# Side-chain swaps in a minibinder against a bacterial nucleotidyl transferase domain

An aspartate on a β-strand, with other acidic residues close by, marked the binding site on the target, a bacterial polymerase nucleotidyl transferase domain-containing protein. The starting design, a 94-residue minibinder, faced this aspartate with lysines and also touched a loop and a helix bearing aromatic side chains. All structures and outcomes were computational predictions, and none was confirmed by experiment.

Target sequence: MKSDEALERLRIHKAILARRFGVTRLALFGSTARDGAASDSDMDILVAFDGPANSKRYFGLQFYLEDLFGCPVDLVTEKALRNELRPYVEREAIYVW

Starting binder sequence: PSKKKKEKEQKKIDKMFKKMAEEVEKNFLSGKMSDAQIIQAVMDFFRKMGVPEKLIKKAEKKLKKAARLYTPEGFLEKVQLYLDLIRMLLAANV

Co-folded model of the target and the binder:
């Protein structure tokens, strides 16, 4: 899936993602952000929640997005990312909101 | 199967997962086990619990990636999330 198409679907579903899963910030990054057309890897999604992520919210969101995109999704929470990697992820991230 | 038998089986599963979650936290935070050793132990635990190998391999791949990308605390959190997910999946089948 191309990054432009993925971003459009995420924007359309923004209200649902915020309401159902408590998403406060969401971005596409990794190989999909750089070149979504040719990637064989999971779609990398950077996410922030409005509170602690429990299994229901975390995997509920992951499964929702996998169904939305029709491909595997890897959710990365912003707080979990190692500090030395953060500048590289933020540089390539395409934020939906 | 009676409600008591189903409830007893669910409590046994919950106890096993609680014990595993506590052992993972203790051994990882103390430095007794590396991230690779934690992943192996959790995957072996899932096999013991009868989890399909396809799901185990998916979880293993995700946790290995987390070990590379995340802080130790973030890695531990993701391990705990997977333990809780699998517990809930097994509970739905009891």
């Amino acid at each position: 899936m191309k990054s432009d198409e993925a971003l459009e679907r995420l924007r359309i579903h923004k209200a649902i993602l915020a309401r159902r899963f408590g998403v406060t910030r969401l971005a596409l990054f990794g190989s999909t952000a750089r070149d979504g057309a040719a990637s064989d890897s999971d779609m990398d999604i950077l996410v922030a929640f409005d509170g602690p992520a429990n299994s229901k919210r975390y995997f509920g969101l992951q499964f929702y997005l996998e169904d939305l995109f029709g491909c595997p999704v890897d959710l990365v929470t912003e707080k979990a990312l190692r500090n030395e990697l953060r500048p590289y992820v933020e540089r390539e991230a395409i934020y939906v909101w | 199967p009676s409600k008591k038998k189903k409830e007893k089986e669910q409590k046994k599963i919950d106890k096993m997962f609680k014990k595993m979650a506590e052992e993972v936290e203790k051994n990882f935070l103390s430095g007794k086990m590396s991230d690779a050793q934690i992943i192996q132990a959790v995957m072996d635990f899932f096999r013991k619990m009868g989890v399909p190998e396809k799901l185990i391999k998916k979880a293993e791949k995700k946790l290995k990636k987390a070990a590379r990308l995340y802080t130790p605390e973030g890695f531990l959190e993701k391990v705990q999330l997977y333990l809780d997910l699998i517990r809930m999946l097994l509970a739905a089948n009891v």

Each variant was made from, and compared with, the best design so far, termed the parent. All swaps were in the binder.

## Tyrosine 70 to isoleucine and leucine 81 to isoleucine

Binder Tyr70, in a loop, hydrogen-bonded to the target's Leu75 backbone and lay against its Val76 and Ala80. Binder Leu81, in helix 4, contacted target Asn54, Ser55, Tyr58 and Phe59. For this binder, the pair was predicted to hinder binding severely. No reliable complex emerged, leaving no contacts to explain the loss.

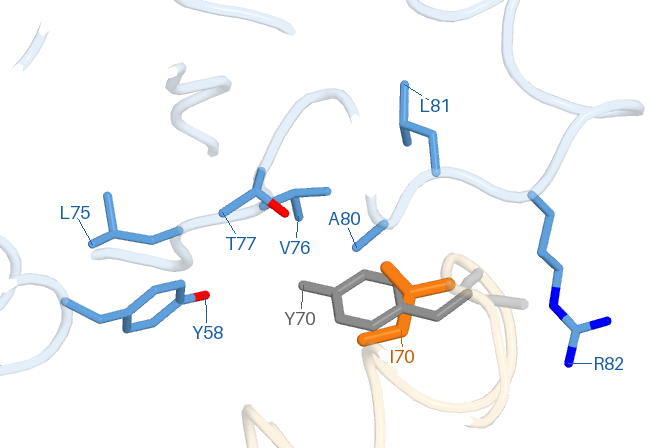
Tyrosine 70 to isoleucine near target Leu75, Val76 and Ala80, with the old side chain gray, the new one orange and target residues blue. Here and below, any dashes link polar atoms that lie close in one sampled model; the text counts only contacts that most of the models share.

## Arginine 68 to tyrosine and leucine 69 to glutamate

Both helix 3 residues made backbone hydrogen bonds to target Arg82, and binder Leu69 also touched target Leu85. Predicted binding under these swaps was impaired. The contacts persisted, but the new glutamate lay near target Asp74, suggesting charge repulsion, although the tyrosine may have contributed.

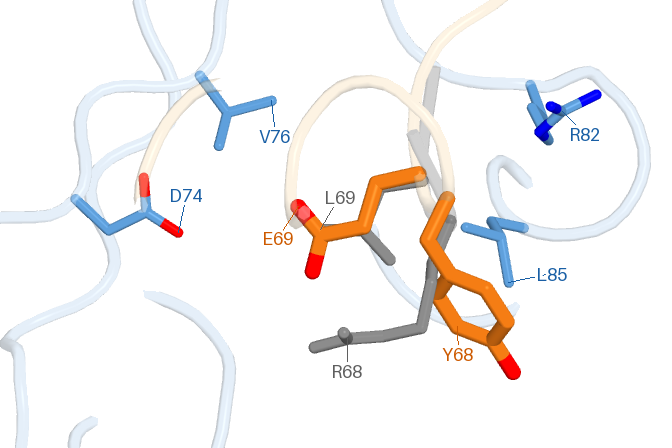
Arginine 68 to tyrosine and leucine 69 to glutamate, with target Asp74, Arg82 and Leu85.

## Lysine 65 to proline and leucine 85 to threonine

Binder Lys65, in helix 3, formed salt bridges with target Asp44 and Asp74, while binder Leu85, in helix 4, rested on target Phe59 and Phe63. The variant was a weaker predicted binder than the parent. Proline made no lasting contact, threonine reached only Phe59, and binder Lys62 lost its bridge to Asp74. Lost charge, helix strain and reduced packing were all plausible causes.

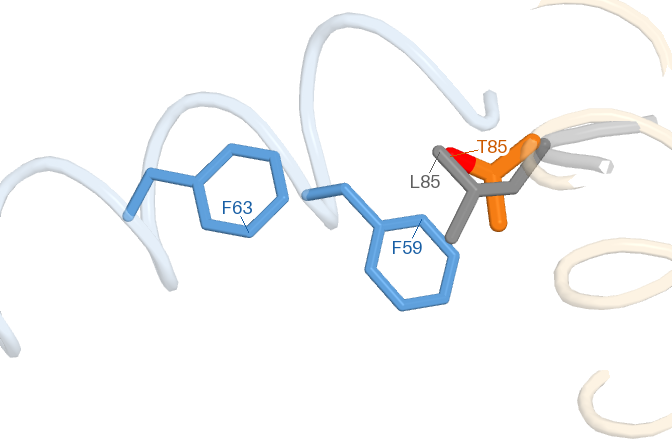
Leucine 85 to threonine, with target Phe59 and Phe63.

## Leucine 81 to isoleucine

Binder Leu81 sat against target Asn54, Ser55, Tyr58 and Phe59, its backbone hydrogen-bonded to Ser55. Made alone, this swap appeared to impair modelled binding. The Asn54 contact and the hydrogen bond disappeared. Isoleucine branches closer to the backbone than leucine, which may have spoiled the fit despite their similar hydrophobicity.

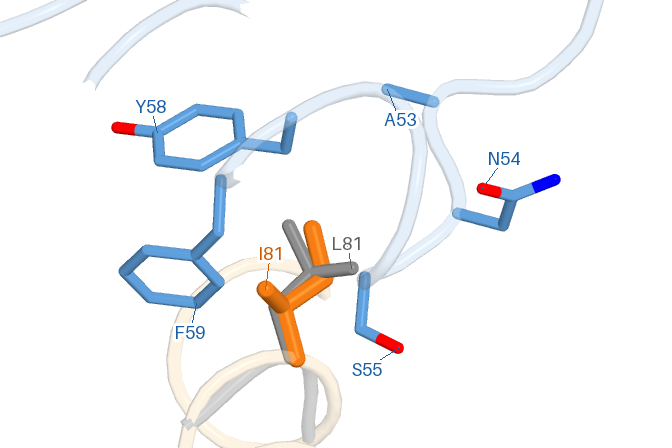
Leucine 81 to isoleucine, with target Asn54, Ser55, Tyr58 and Phe59.

## Tyrosine 70 to leucine and threonine 71 to serine

In the binder's loop, Tyr70 touched target Leu75, Val76 and Ala80, and binder Thr71 paired backbone to backbone with Ala80. Considered together, the swaps improved predicted binding, and this variant became the parent.

Binder Leu70 gave up the Leu75 and Val76 contacts, kept Ala80 and gained a backbone hydrogen bond to target Arg82. Binder Ser71 retained the pairing and added a hydrogen bond to the Ala80 backbone. The smaller side chains may have seated the loop better, outweighing contacts lost between binder Lys62 and target Asp74 and between binder Leu69 and target Leu85. Neither swap was tested alone.

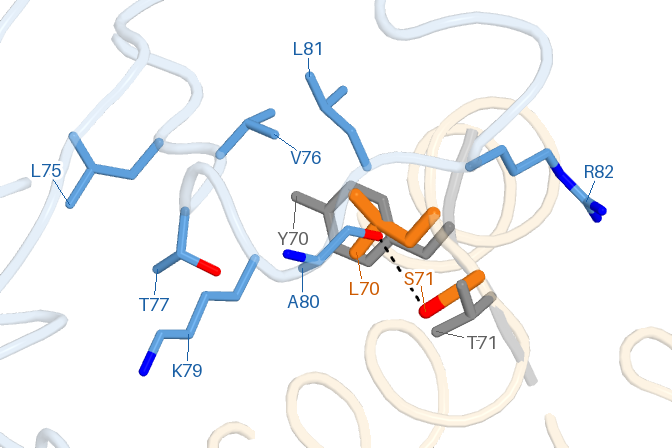
Tyrosine 70 to leucine and threonine 71 to serine, with target Val76, Ala80 and Arg82.

## Arginine 68 to histidine and tyrosine 82 to tryptophan

Binder Arg68 met target Arg82 through its backbone, and binder Tyr82, in helix 4, leaned on target Phe59. Per the model, the swaps probably impaired recognition of the target. Both interactions survived, so the contacts did not explain the decline.

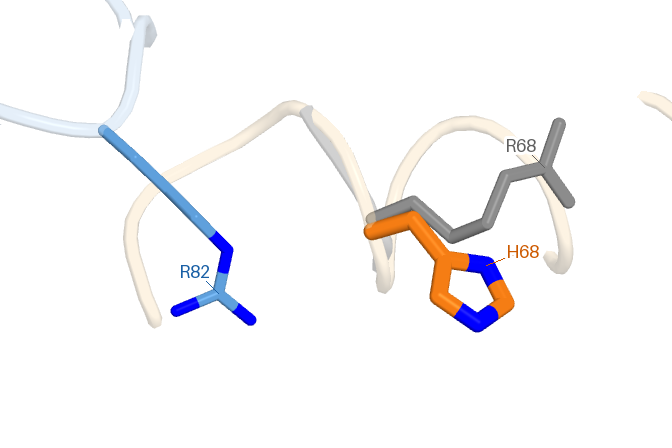
Arginine 68 to histidine, with target Arg82.

## Alanine 67 to lysine and glycine 74 to leucine

The backbone of binder Ala67, in helix 3, hydrogen-bonded to target Arg82, while binder Gly74, in helix 4, grazed target Ala80. For this binder, the swaps were predicted to hinder binding greatly. The variant could not be placed on the target with confidence. Either enlarged side chain might have caused crowding.

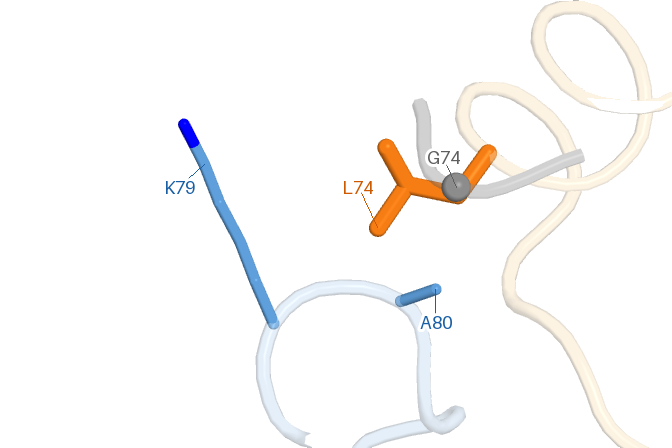
Glycine 74 to leucine, with target Lys79 and Ala80.

## Arginine 68 to lysine

Binder Arg68 engaged the target only through its backbone hydrogen bond to target Arg82. Computed binding under this swap was preserved, and the parent was retained. Lysine kept both the bond and the positive charge, suggesting that arginine's guanidinium group was dispensable here.

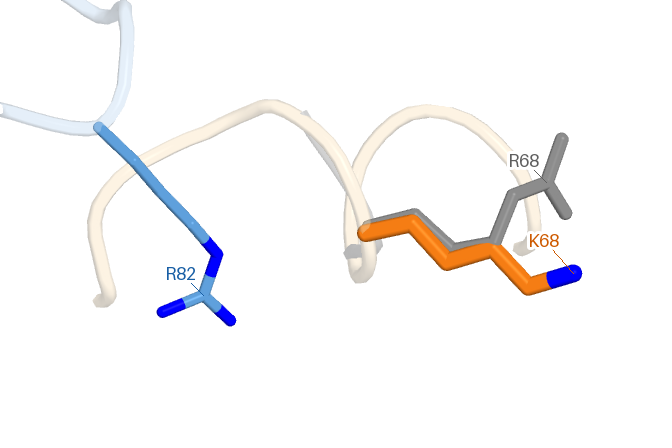
Arginine 68 to lysine, with target Arg82.

## Leucine 81 to serine and aspartate 84 to threonine

In helix 4, binder Leu81 covered target Asn54, Ser55, Tyr58 and Phe59, and binder Asp84 touched Ser55. The variant was a far weaker predicted binder than the parent. Its placement was uncertain. A small, polar serine would probably cover the aromatic rings poorly, although its effect was not separated from the threonine's.

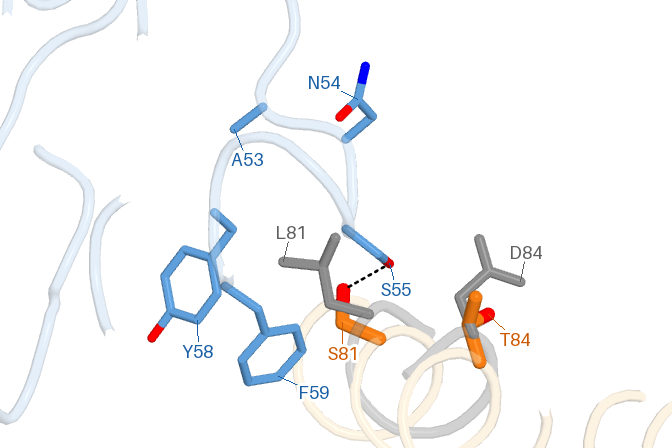
Leucine 81 to serine and aspartate 84 to threonine, with target Ser55, Tyr58 and Phe59.

## Aspartate 84 to asparagine and leucine 85 to glutamate

Binder Asp84 and Leu85 lay against target Ser55 and Phe59, respectively. The swaps appeared to impair predicted binding. Asparagine added a hydrogen bond to Ser55, and glutamate stayed against Phe59. The cost of holding a carboxylate on a nonpolar ring may have exceeded any gain from that bond.

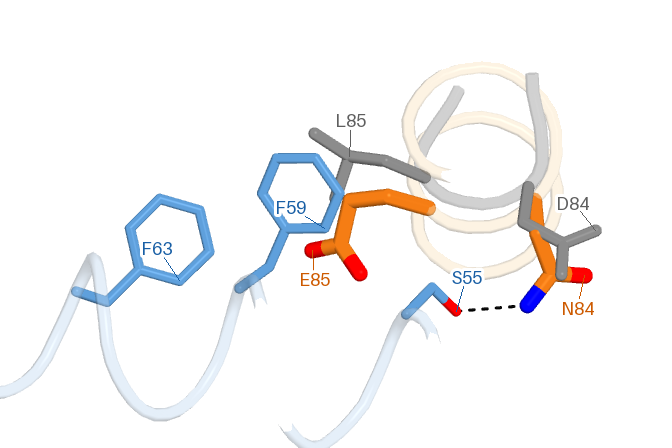
Aspartate 84 to asparagine and leucine 85 to glutamate, with target Ser55, Phe59 and Phe63.

## Alanine 67 to tryptophan and leucine 69 to alanine

Binder Ala67 and Leu69 both held target Arg82 by backbone hydrogen bonds. Taken together, the swaps worsened computed binding. The bonds remained, so the contacts offered no explanation. Adding bulk at one position while removing it at the other might have unsettled the end of helix 3.

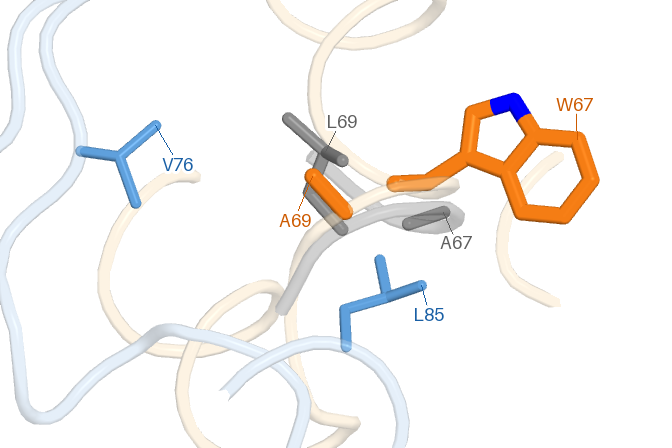
Alanine 67 to tryptophan and leucine 69 to alanine, with target Val76 and Leu85.

## Leucine 70 to valine

Binder Leu70 touched target Ala80 and made a backbone hydrogen bond to target Arg82. Per the model, the swap probably left recognition intact, and it was not carried forward. Valine reproduced both contacts, suggesting that a shorter aliphatic side chain sufficed in this loop.

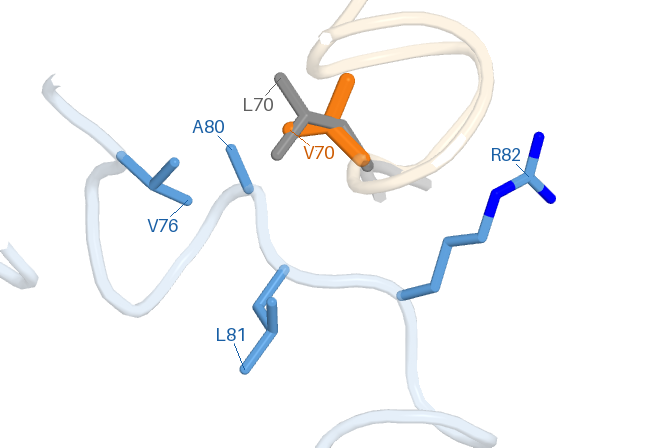
Leucine 70 to valine, with target Ala80, Leu81 and Arg82.

## Lysine 62 to arginine

Binder Lys62, in helix 3, formed a salt bridge with target Asp42 and a hydrogen bond to the backbone of target Val73. For this binder, the swap was predicted to help binding greatly, and the variant became the parent.

Arginine kept those interactions, added a salt bridge to target Glu66 and lay against target Asp74. Its longer reach and broad guanidinium group probably let it span acidic groups that lysine's amine could not engage at once. Elsewhere, binder Leu70 gained contact with target Leu81, and binder Leu81 lost contact with target Asn54.

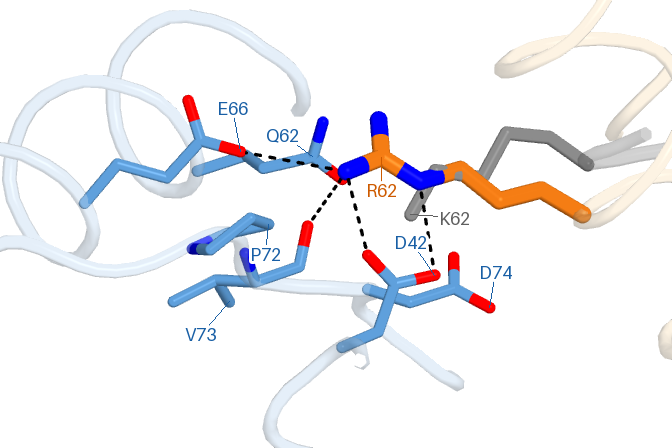
Lysine 62 to arginine, with target Asp42, Glu66, Val73 and Asp74.

## Lysine 65 to glycine

In the new parent, binder Lys65 formed salt bridges with target Asp42, Asp44 and Asp74. Predicted binding under this swap was impaired. Glycine made no persistent contact, which likely left the acidic cluster short of a countercharge, and its flexibility may also have loosened helix 3.

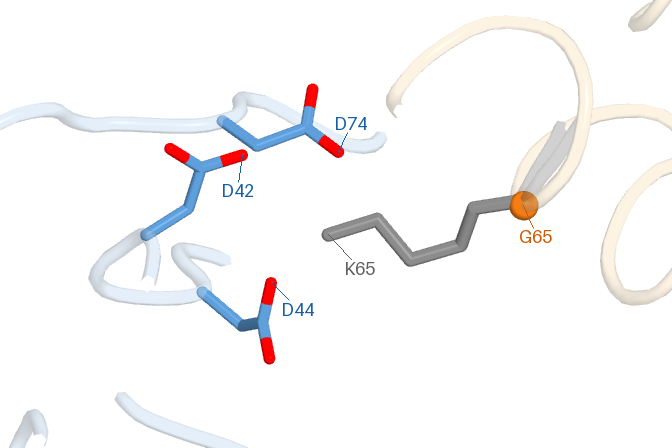
Lysine 65 to glycine, with target Asp42, Asp44 and Asp74.

## Leucine 81 to methionine and tyrosine 82 to arginine

Binder Leu81 contacted target Ser55, Tyr58 and Phe59, and binder Tyr82 shared Phe59. The variant was a much weaker predicted binder than the parent. Methionine kept the aromatic contacts, but neither it nor binder Asp84 packed against Ser55, and arginine only brushed Phe59. Together, the swaps probably weakened the grip of helix 4 on the target helix.

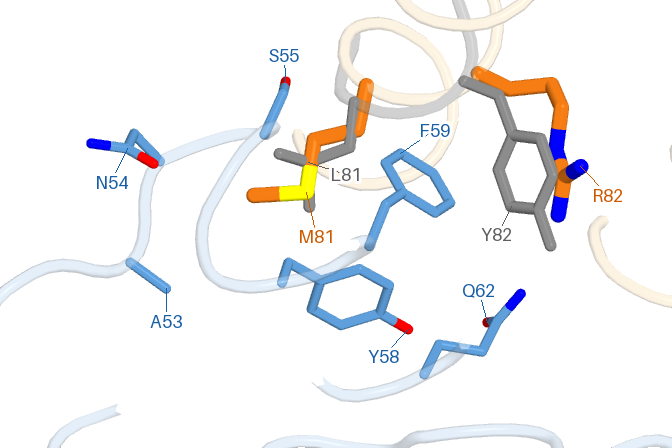
Leucine 81 to methionine and tyrosine 82 to arginine, with target Ser55, Tyr58 and Phe59.

## Lysine 78 to proline

Binder Lys78, in helix 4, formed a salt bridge with target Asp74 and hydrogen-bonded to the target's Leu75 backbone. The swap appeared to impair modelled binding severely. Proline had no stable contact, and the interface shifted. Among other changes, binder Arg62 traded its bridge with target Asp42 for one with Asp74, and binder Glu77 gained a hydrogen bond to target Thr77. These adjustments presumably could not offset the lost charge and a likely distortion of the helix.

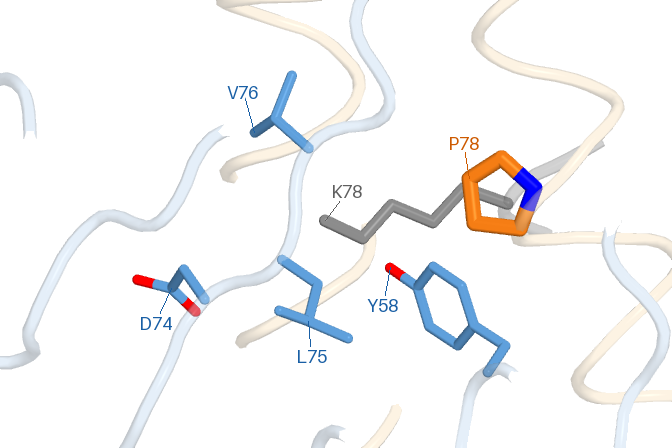
Lysine 78 to proline, with target Tyr58, Asp74 and Leu75.

## Leucine 81 to phenylalanine and aspartate 84 to glutamate

Binder Leu81 rested on target Ser55, Tyr58 and Phe59, and binder Asp84 hydrogen-bonded to Ser55. Considered as a pair, the swaps left predicted binding about the same, and the parent was kept. Phenylalanine additionally reached target Ala53 and Asn54 and made a backbone hydrogen bond to Ser55, while glutamate touched Ser55 without bonding to it. The surface seemed to have room for a ring, although gains and losses may have cancelled.

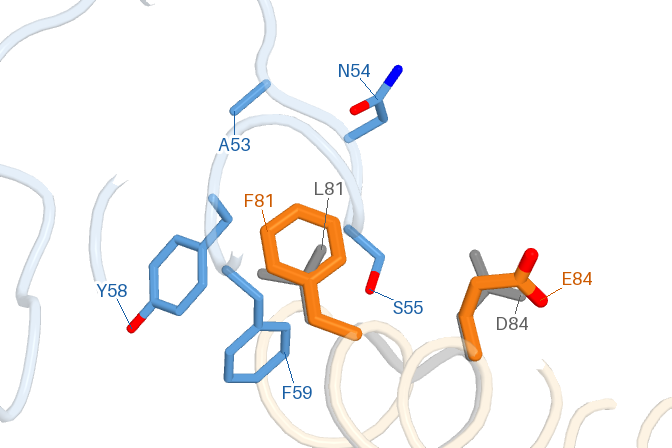
Leucine 81 to phenylalanine and aspartate 84 to glutamate, with target Ala53, Asn54, Ser55, Tyr58 and Phe59.

## Serine 71 to alanine

In this parent, binder Ser71 met target Ala80 only through a hydrogen bond between their backbones. Per the model, the swap probably left recognition unchanged, and serine was retained. Alanine made the same bond, implying that the hydroxyl contributed little.

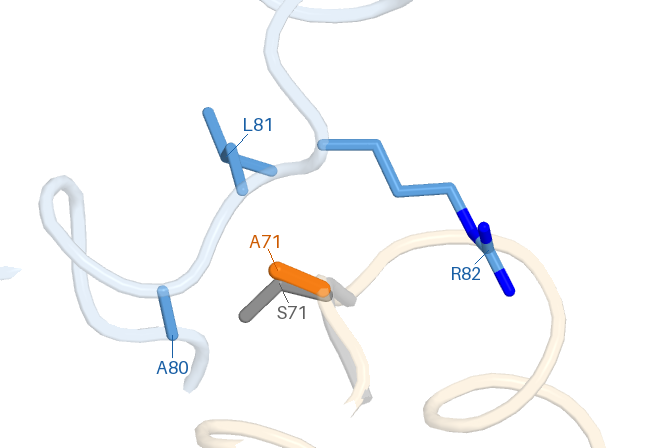
Serine 71 to alanine, with target Ala80, Leu81 and Arg82.

## Leucine 81 to isoleucine in the Arg62 parent

Binder Leu81 now touched target Ser55, Tyr58 and Phe59, but not Asn54. For this binder, the swap was predicted to hinder binding. Isoleucine lost contact with Phe59. Its poorer showing in both backgrounds suggested that side-chain shape mattered here as well as hydrophobicity.

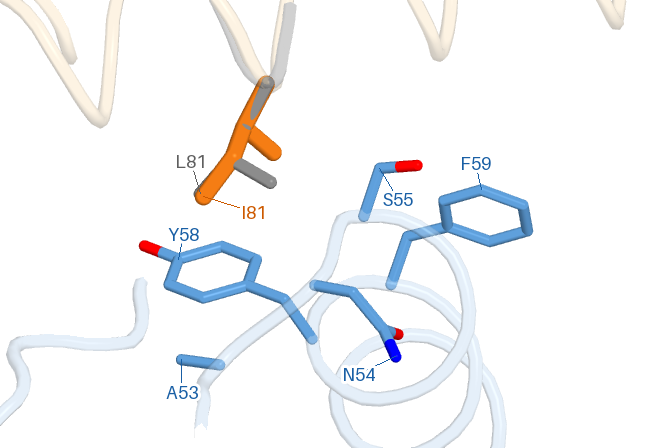
Leucine 81 to isoleucine, with target Ser55, Tyr58 and Phe59.

## The resulting design

The best design carried lysine 62 to arginine, tyrosine 70 to leucine and threonine 71 to serine. Its interface was modelled with confidence, and its predicted binding was far better than that of the starting design.

Final binder sequence: PSKKKKEKEQKKIDKMFKKMAEEVEKNFLSGKMSDAQIIQAVMDFFRKMGVPEKLIKKAEKRLKKAARLLSPEGFLEKVQLYLDLIRMLLAANV

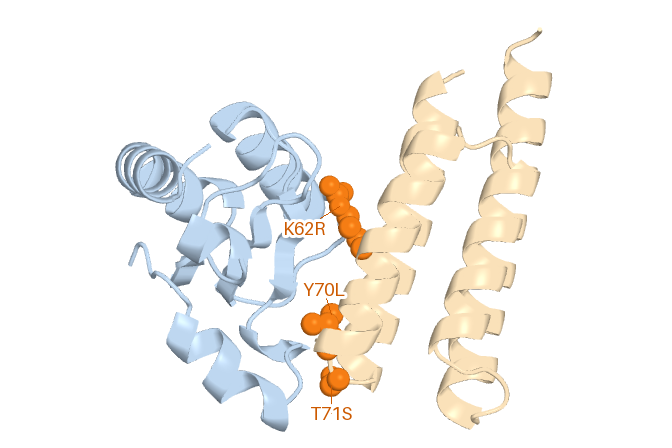
The final complex, with the target pale blue, the binder pale orange and side chains that differ from the start as orange spheres.

## What the predictions favored

Opposite the target's acidic Asp42, Asp44, Glu66 and Asp74, the predictions favored long, positively charged side chains: arginine at binder position 62 and lysines at 65 and 78.

At target Ala80 and Arg82, binder residues 67 to 71 acted largely through their backbone. Modest side chains suited the loop, with leucine or valine at 70 and serine or alanine at 71, while arginine and lysine served comparably at 68.

Against target Tyr58, Phe59 and Phe63, the predictions favored a hydrophobic face built from binder Leu81, Tyr82 and Leu85. Phenylalanine at binder position 81 was tolerated alongside glutamate at 84.

The clearest binder residues to avoid, each tested alone, were glycine at 65, proline at 78 and isoleucine at 81. Paired swaps argued less directly against negative charge at 69, bulk at 67 or 74, and small polar or charged side chains on the hydrophobic face.